# Shaping a minibinder for a Nocardia DUF6968 protein

How does a helical binder grip a surface that mixes greasy side chains with polar groups? Covering nonpolar surface is favorable, but a polar group stripped of water needs a new partner. That is the problem posed by this site on a DUF6968 family protein from Nocardia xishanensis.

Target sequence: MSAIPGGVIASKGVAGDGREMFIEVDRPAEVDGGARCGFRIDGRGEWSVPGVDGLAALYAALLRVGELLAQAKAAAGHIRFAGPAERGVPMSAVEEAVIGVDGIVAGRAFEFDGREHTVWIGRPFAHENGSIMLCPFVVDDREQAVASGWDGIGALLTALRMISAWLCLPEDWPLTCPPLRADTTST

Starting 92-residue binder: MTEEEKKEEYEERFELYSKYNLNELAKDFKKDKRAKRAYLRFVKVVLEENEELFKKYPELLDYFEEILKELVGEDEDVKEILKDYKEKIRKR

Backbone model:
Amino acid sequence: MSAIPGGVIASKGVAGDGREMFIEVDRPAEVDGGARCGFRIDGRGEWSVPGVDGLAALYAALLRVGELLAQAKAAAGHIRFAGPAERGVPMSAVEEAVIGVDGIVAGRAFEFDGREHTVWIGRPFAHENGSIMLCPFVVDDREQAVASGWDGIGALLTALRMISAWLCLPEDWPLTCPPLRADTTST
Amino acid sequence: MTEEEKKEEYEERFELYSKYNLNELAKDFKKDKRAKRAYLRFVKVVLEENEELFKKYPELLDYFEEILKELVGEDEDVKEILKDYKEKIRKR
């Protein structure tokens, strides 16, 4: 269907079942009654995972990727960055995800423990000096922070886990603490 | 790539990976209970996410411990987390 350039926000290459697999995760998309997050594993199929919003759909998709990798016994595979990553060769997509709202992947305004919070997570990008991926995120009025991962999928998951840790949220956030009844957002 | 080259690659990448994830939390570690809680929670995440790597390159776990000492100094909760983890991965 649509393998839209710019629709993929993270990818990972792993070895499993005697061959390599390439995983791509798409930007979550709003749909009637929530959101969906698509992903594909080259040579294996495509999936679409629902959630109450983009964050929930994204997280659920990342969990599903993990399940499928475990089933293929690919968990022992090495980590790959989006696209070829080489030692000693600069990689730079830094400016794209650090600047502006165009790099925002998903967000949520929600209440926990009597306090309101607003969080945003951005598109992963390659670290300029190394072979890791970075994922920007924002919690409330704090300055933008950056999580890291061995690849874009890992960086996204780490960003979600850092938000959860920073706010002391339940371990299953963002599947819990649903978005506030929005007055301006999802239409 | 040789085993030694892979190990060196992981050490370089792991240092960058760890410090990016922990530096901001480490700044408030001693003066903010929530920052300390988040730091410790994330230390556990790093350990879980990299278990296979630590099993293959045990020296990298020692290196991670050195990074944690650099960031927050000696801390009994960090030591306990690492002790429990080392016992876990050593056991079959």

Every structure and binding outcome here is computed, not measured. Each candidate is made from the running best and compared with it. Mutations are always in the binder.

## Tyr39 to Phe

Does this hydroxyl on helix 2 matter?

Prediction: Binding is essentially unchanged. Neither ring makes steady contact with the target, and Tyr39 stays.

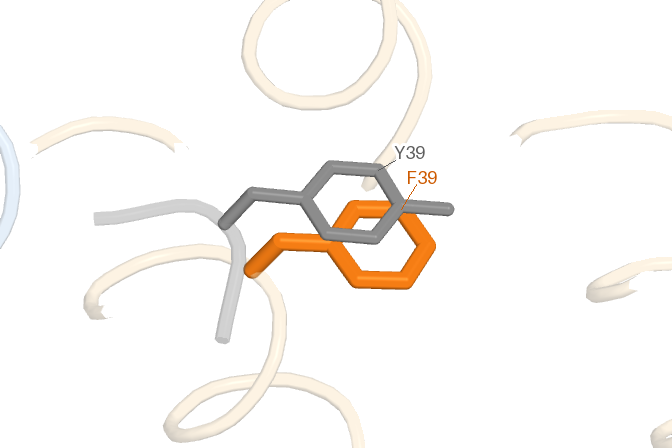
Tyr39 to Phe, with the old side chain gray and the new orange; target residues, blue in close-ups, are too distant to appear. Here and below, any dashes link polar atoms that lie close in one sampled model; only those that persist from model to model count as bonds in the text.

## Arg13 to Asn

What happens when a short amide replaces a long cation on helix 1?

Prediction: The candidate is more likely to bind, by the model, and becomes the running best. Arg13 rests against the target's Phe81, Ser131 and Trp150. Asn gives up Phe81 but adds hydrogen bonds to Asn129 and Ser131, suggesting that a compact amide suits this polar loop.

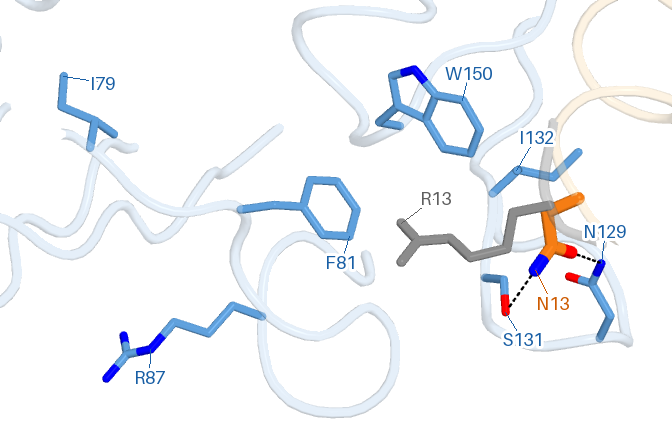
Arg13 to Asn near target Phe81, Asn129, Ser131 and Trp150.

## Asn13 to Tyr

How does an aromatic ring fare in the same place?

Prediction: It is predicted to bind worse. Tyr lies against the target's Ile132, Gly149 and Trp150 and hydrogen bonds to Trp150, but abandons Asn129 and Ser131. The new contacts apparently fail to compensate, so Asn13 remains.

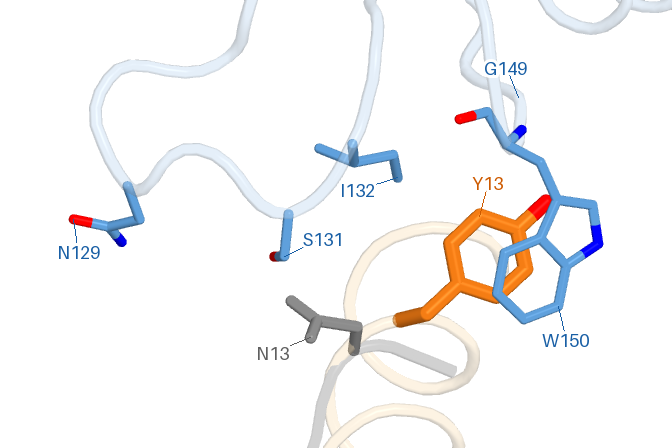
Asn13 to Tyr with target Asn129, Ser131, Ile132 and Trp150.

## Phe14 to Tyr, Tyr17 to His and Leu53 to Ile

What do these mutations across both helices do together?

Prediction: They are expected to reduce affinity sharply and are discarded. The binder shifts, and position 14 loses the target's Trp150. His17 touches and hydrogen bonds to Ser148 but no longer covers Gly149 and Trp150. Ile53 does settle against Trp150, which Leu only grazed. No single mutation can take all the blame.

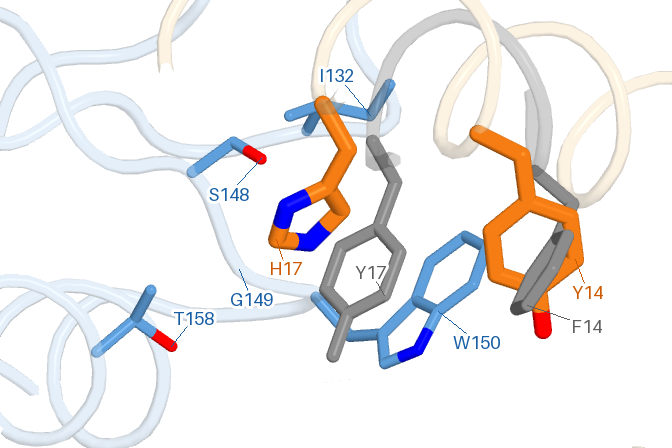
Phe14 to Tyr and Tyr17 to His near target Ser148, Gly149 and Trp150.

## Phe14 to Tyr

And what does this mutation do alone?

Prediction: The design is less likely to bind, by the model, so Phe14 stays. Both rings touch the target's Trp150, leaving no clear local explanation. Elsewhere, binder Asn13 loses its hydrogen bond to Asn129, and binder Glu52 its salt bridge to Lys73. The hydroxyl may subtly disturb the fit.

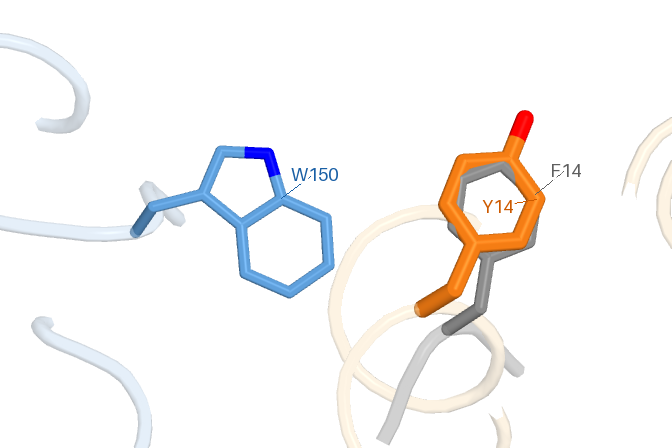
Phe14 to Tyr beside target Trp150.

## Tyr20 to Asn

Can an amide stand in for this helix 1 ring?

Prediction: Affinity is expected to fall, and Tyr20 is kept. The ring spans the target's His127, Ile132, Leu134 and Val146. Asn trades all that for a hydrogen bond to Ser148, probably leaving a largely nonpolar patch uncovered.

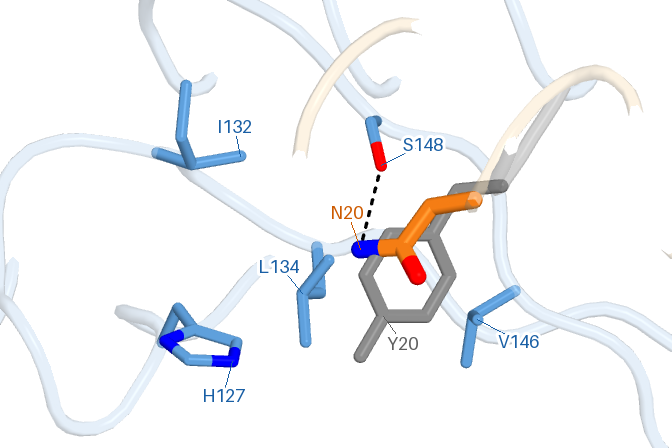
Tyr20 to Asn with target His127, Ile132, Leu134, Val146 and Ser148.

## Glu9 to Asp

What if this acid, early in helix 1, is shortened?

Prediction: The candidate is about as likely to bind, by the model. Glu only brushes the target's Pro84 and Ser131, and Asp only Pro84, so little seems at stake. Glu9 stays.

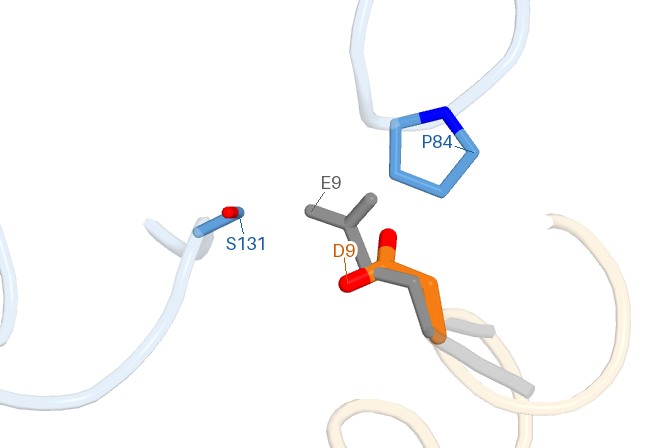
Glu9 to Asp near target Pro84 and Ser131.

## Asn21 to Lys

Does a longer, charged side chain suit this helix 1 position?

Prediction: It is predicted to bind far worse and is dropped. Asn21 hydrogen bonds to both the backbone and side chain of Ser148, on a target strand. Lys retains the backbone bond but reaches toward Thr158, while binder Leu16 and Tyr20 lose Ile132. An amide can both donate and accept hydrogen bonds, whereas the lysine amine only donates, which may explain the poorer fit.

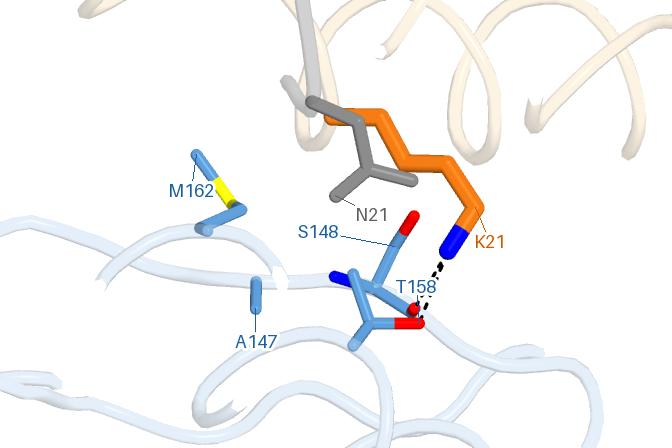
Asn21 to Lys near target Ser148 and Thr158.

## Tyr17 to Glu

How does an acid fare one helical turn earlier?

Prediction: A large loss of affinity is expected, so Tyr17 stays. Tyr covers the target's Ser148, Gly149 and Trp150, with a backbone hydrogen bond to Ser148. Glu merely touches Ser148, the binder moves, and its Phe14 leaves Trp150. This surface seems to need hydrophobic cover, which a carboxylate supplies poorly.

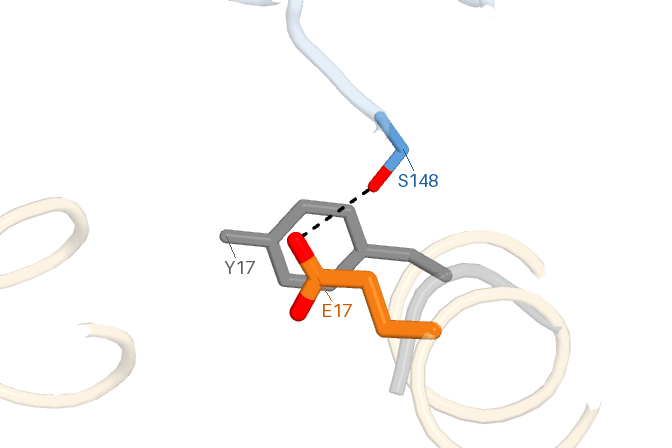
Tyr17 to Glu near target Ser148, with the old binder overlaid on the new pose.

## Leu16 to Glu

What about an acid next door?

Prediction: Expected affinity holds steady, and Leu16 is retained. Leu leans on the target's His127 and Ile132. Glu loses Ile132 but hydrogen bonds to His127 and Asn129, so polar partners plausibly offset the lost packing.

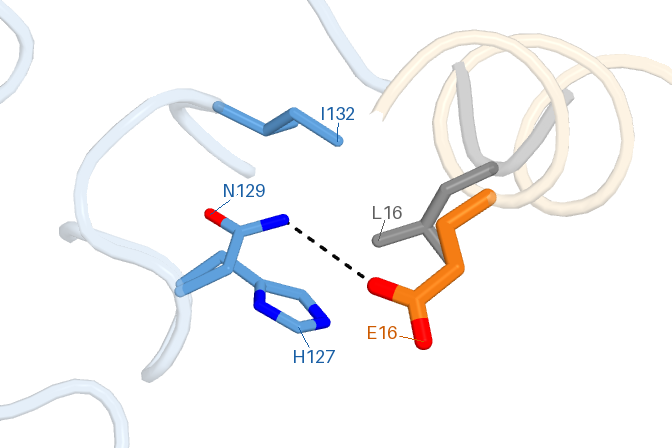
Leu16 to Glu with target His127, Asn129 and Ile132.

## Arg41 to Tyr

Can a ring do this helix 2 arginine's job?

Prediction: Binding is predicted to worsen, so Arg41 remains. It hydrogen bonds to the target's Ser164 and the Leu169 backbone, where a helix gives way to a loop. Tyr rests on Arg161 and Ala165 without those bonds, suggesting that arginine's reach and donor groups matter.

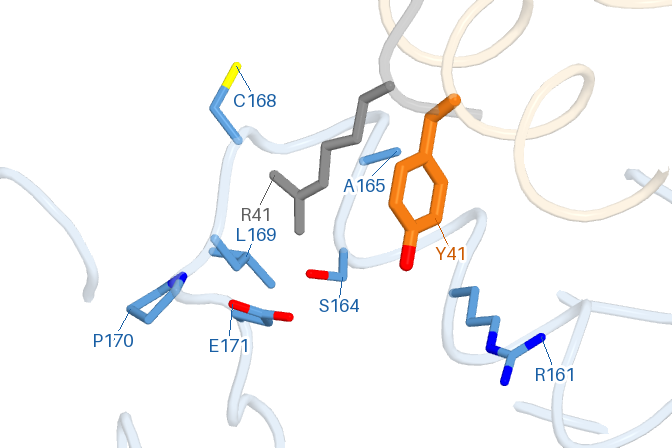
Arg41 to Tyr near target Arg161, Ser164, Ala165 and Leu169.

## Tyr20 to Met

How does a flexible hydrophobic chain compare with the ring?

Prediction: It is less likely to bind, by the model, and Tyr20 stays. Met keeps the target's Leu134 and Val146 but misses His127 and Ile132. Taken with the Asn result, this suggests that the patch needs breadth as well as greasiness.

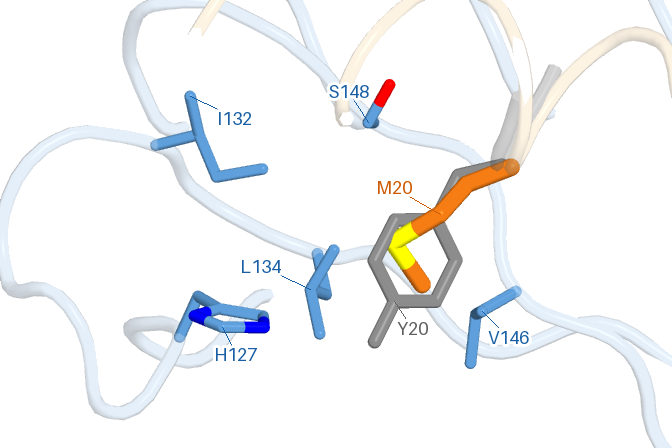
Tyr20 to Met with target His127, Ile132, Leu134 and Val146.

## Glu9 to Tyr

What does a large aromatic do here?

Prediction: It is expected to enhance affinity, giving a new running best. Where Glu hardly made contact, Tyr sits against the target's Pro84, Ser131 and Trp150 and hydrogen bonds to the Ser131 backbone. This wider footprint apparently outweighs the loss of binder Asn13's bond to Asn129.

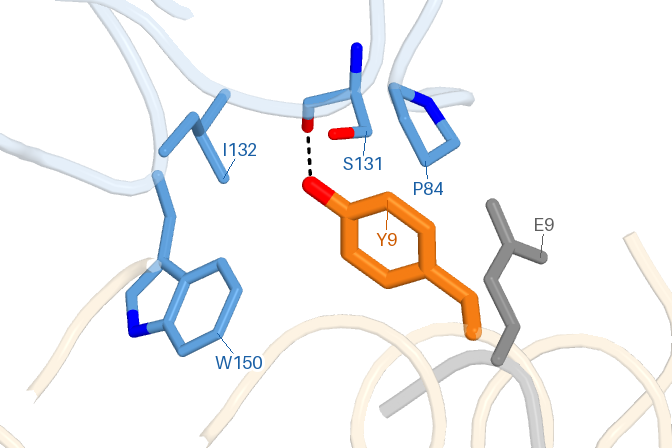
Glu9 to Tyr near target Pro84, Ser131 and Trp150.

## Asn13 to Thr

Is another small polar residue equivalent?

Prediction: The candidate is predicted to bind worse, so Asn13 stays. Asn hydrogen bonds to the target's Ser131 and touches Trp150, while the shorter, branched Thr only skims Ile132. The binder shifts, and its Tyr9 loses Trp150 and the Ser131 backbone bond. Polarity alone seems insufficient without the right shape.

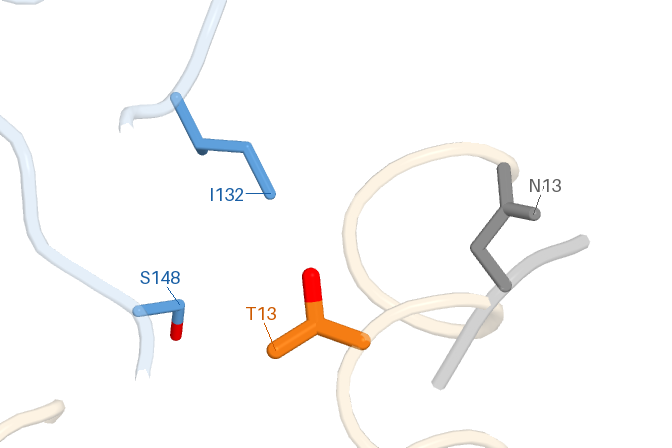
Asn13 to Thr near target Ile132 and Ser148, with the old binder overlaid on the new pose.

## Tyr17 to Leu, Phe42 to Met and Glu49 to Gln

What follows from replacing two rings and neutralizing an acid?

Prediction: The combination is more likely to bind, by the model, and becomes the running best. Leu17 preserves Tyr's contacts with the target's Ser148, Gly149 and Trp150. On helix 2, Met42 keeps Arg161, Met162 and Ala165 but releases Thr158. Gln49 forfeits a salt bridge to Arg161 and a hydrogen bond to Thr158.

Meanwhile, binder Asn13 switches its hydrogen bond from Ser131 to Asn129, and Tyr9 again loses Trp150 and the Ser131 backbone bond. These contacts do not readily explain the gain, and no mutation can be credited alone.

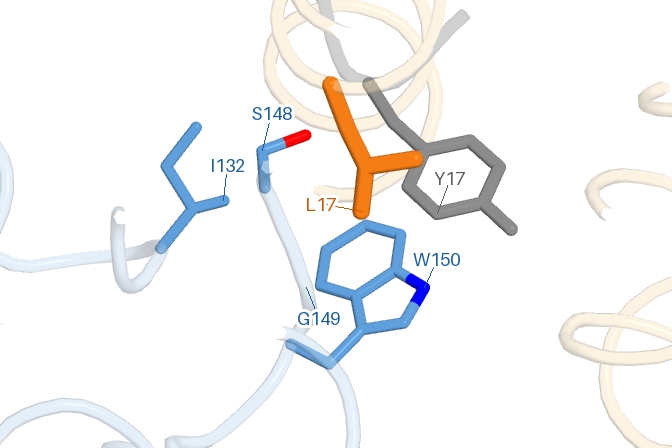
Tyr17 to Leu with target Ser148, Gly149 and Trp150.

## Lys56 to Ala

What is this helix 2 charge worth?

Prediction: Binding is expected to stay about the same, although Ala loses the salt bridge to the target's Glu86. Water may compete well for that ion pair. Lys56 is kept.

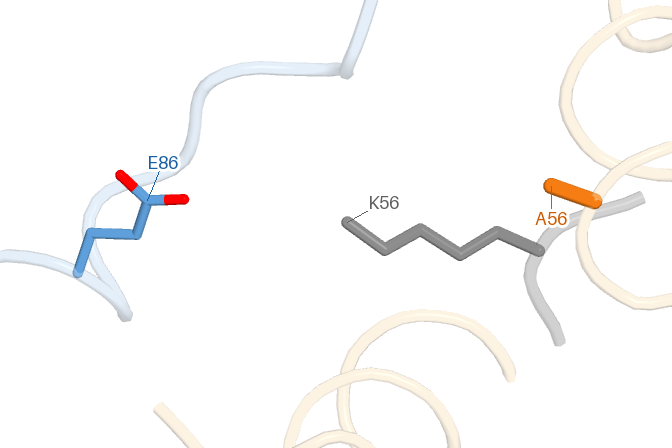
Lys56 to Ala near target Glu86.

## The overall best design

The overall best carries Glu9 to Tyr, Arg13 to Asn, Tyr17 to Leu, Phe42 to Met and Glu49 to Gln. It is predicted to bind far better than the start, with a confidently modelled interface.

Final sequence: MTEEEKKEYYEENFELLSKYNLNELAKDFKKDKRAKRAYLRMVKVVLEQNEELFKKYPELLDYFEEILKELVGEDEDVKEILKDYKEKIRKR

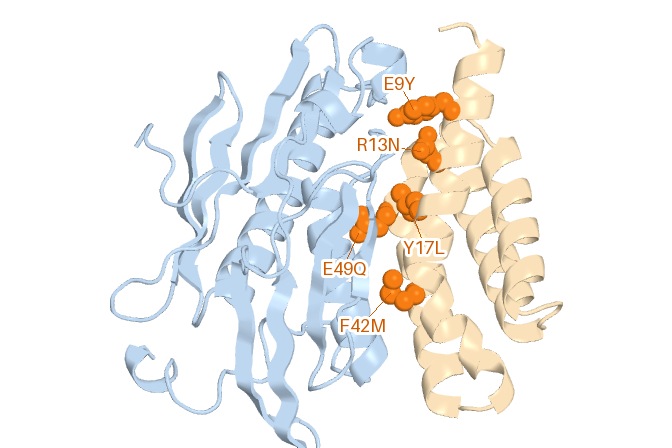
The final complex, with the target pale blue, the binder pale orange and mutated side chains as orange spheres.

## What does this target want?

The predictions favor hydrophobic cover combined with well-placed hydrogen bonds. On binder helix 1, they favor Phe14 against the target's Trp150, Leu or Tyr at 17 over Ser148, Gly149 and Trp150, and a broad Tyr20 across His127, Ile132, Leu134 and Val146. Tyr9 extends the interface to Pro84. Amides suit position 13, beside the Asn129 and Ser131 loop, and position 21, against Ser148.

On helix 2, they favor Arg41 reaching Ser164 and the Leu169 backbone, while a hydrophobic residue at 42 lies against Met162 and Ala165. Positions 16, 39 and 56 tolerate the mutations tried, and the salt bridges at 49 and 56 appear dispensable.

The predictions argue against an acid at 17, lysine at 21, smaller side chains at 20, an added hydroxyl at 14, tyrosine at 41, and replacing Asn13 with Arg, Tyr or Thr.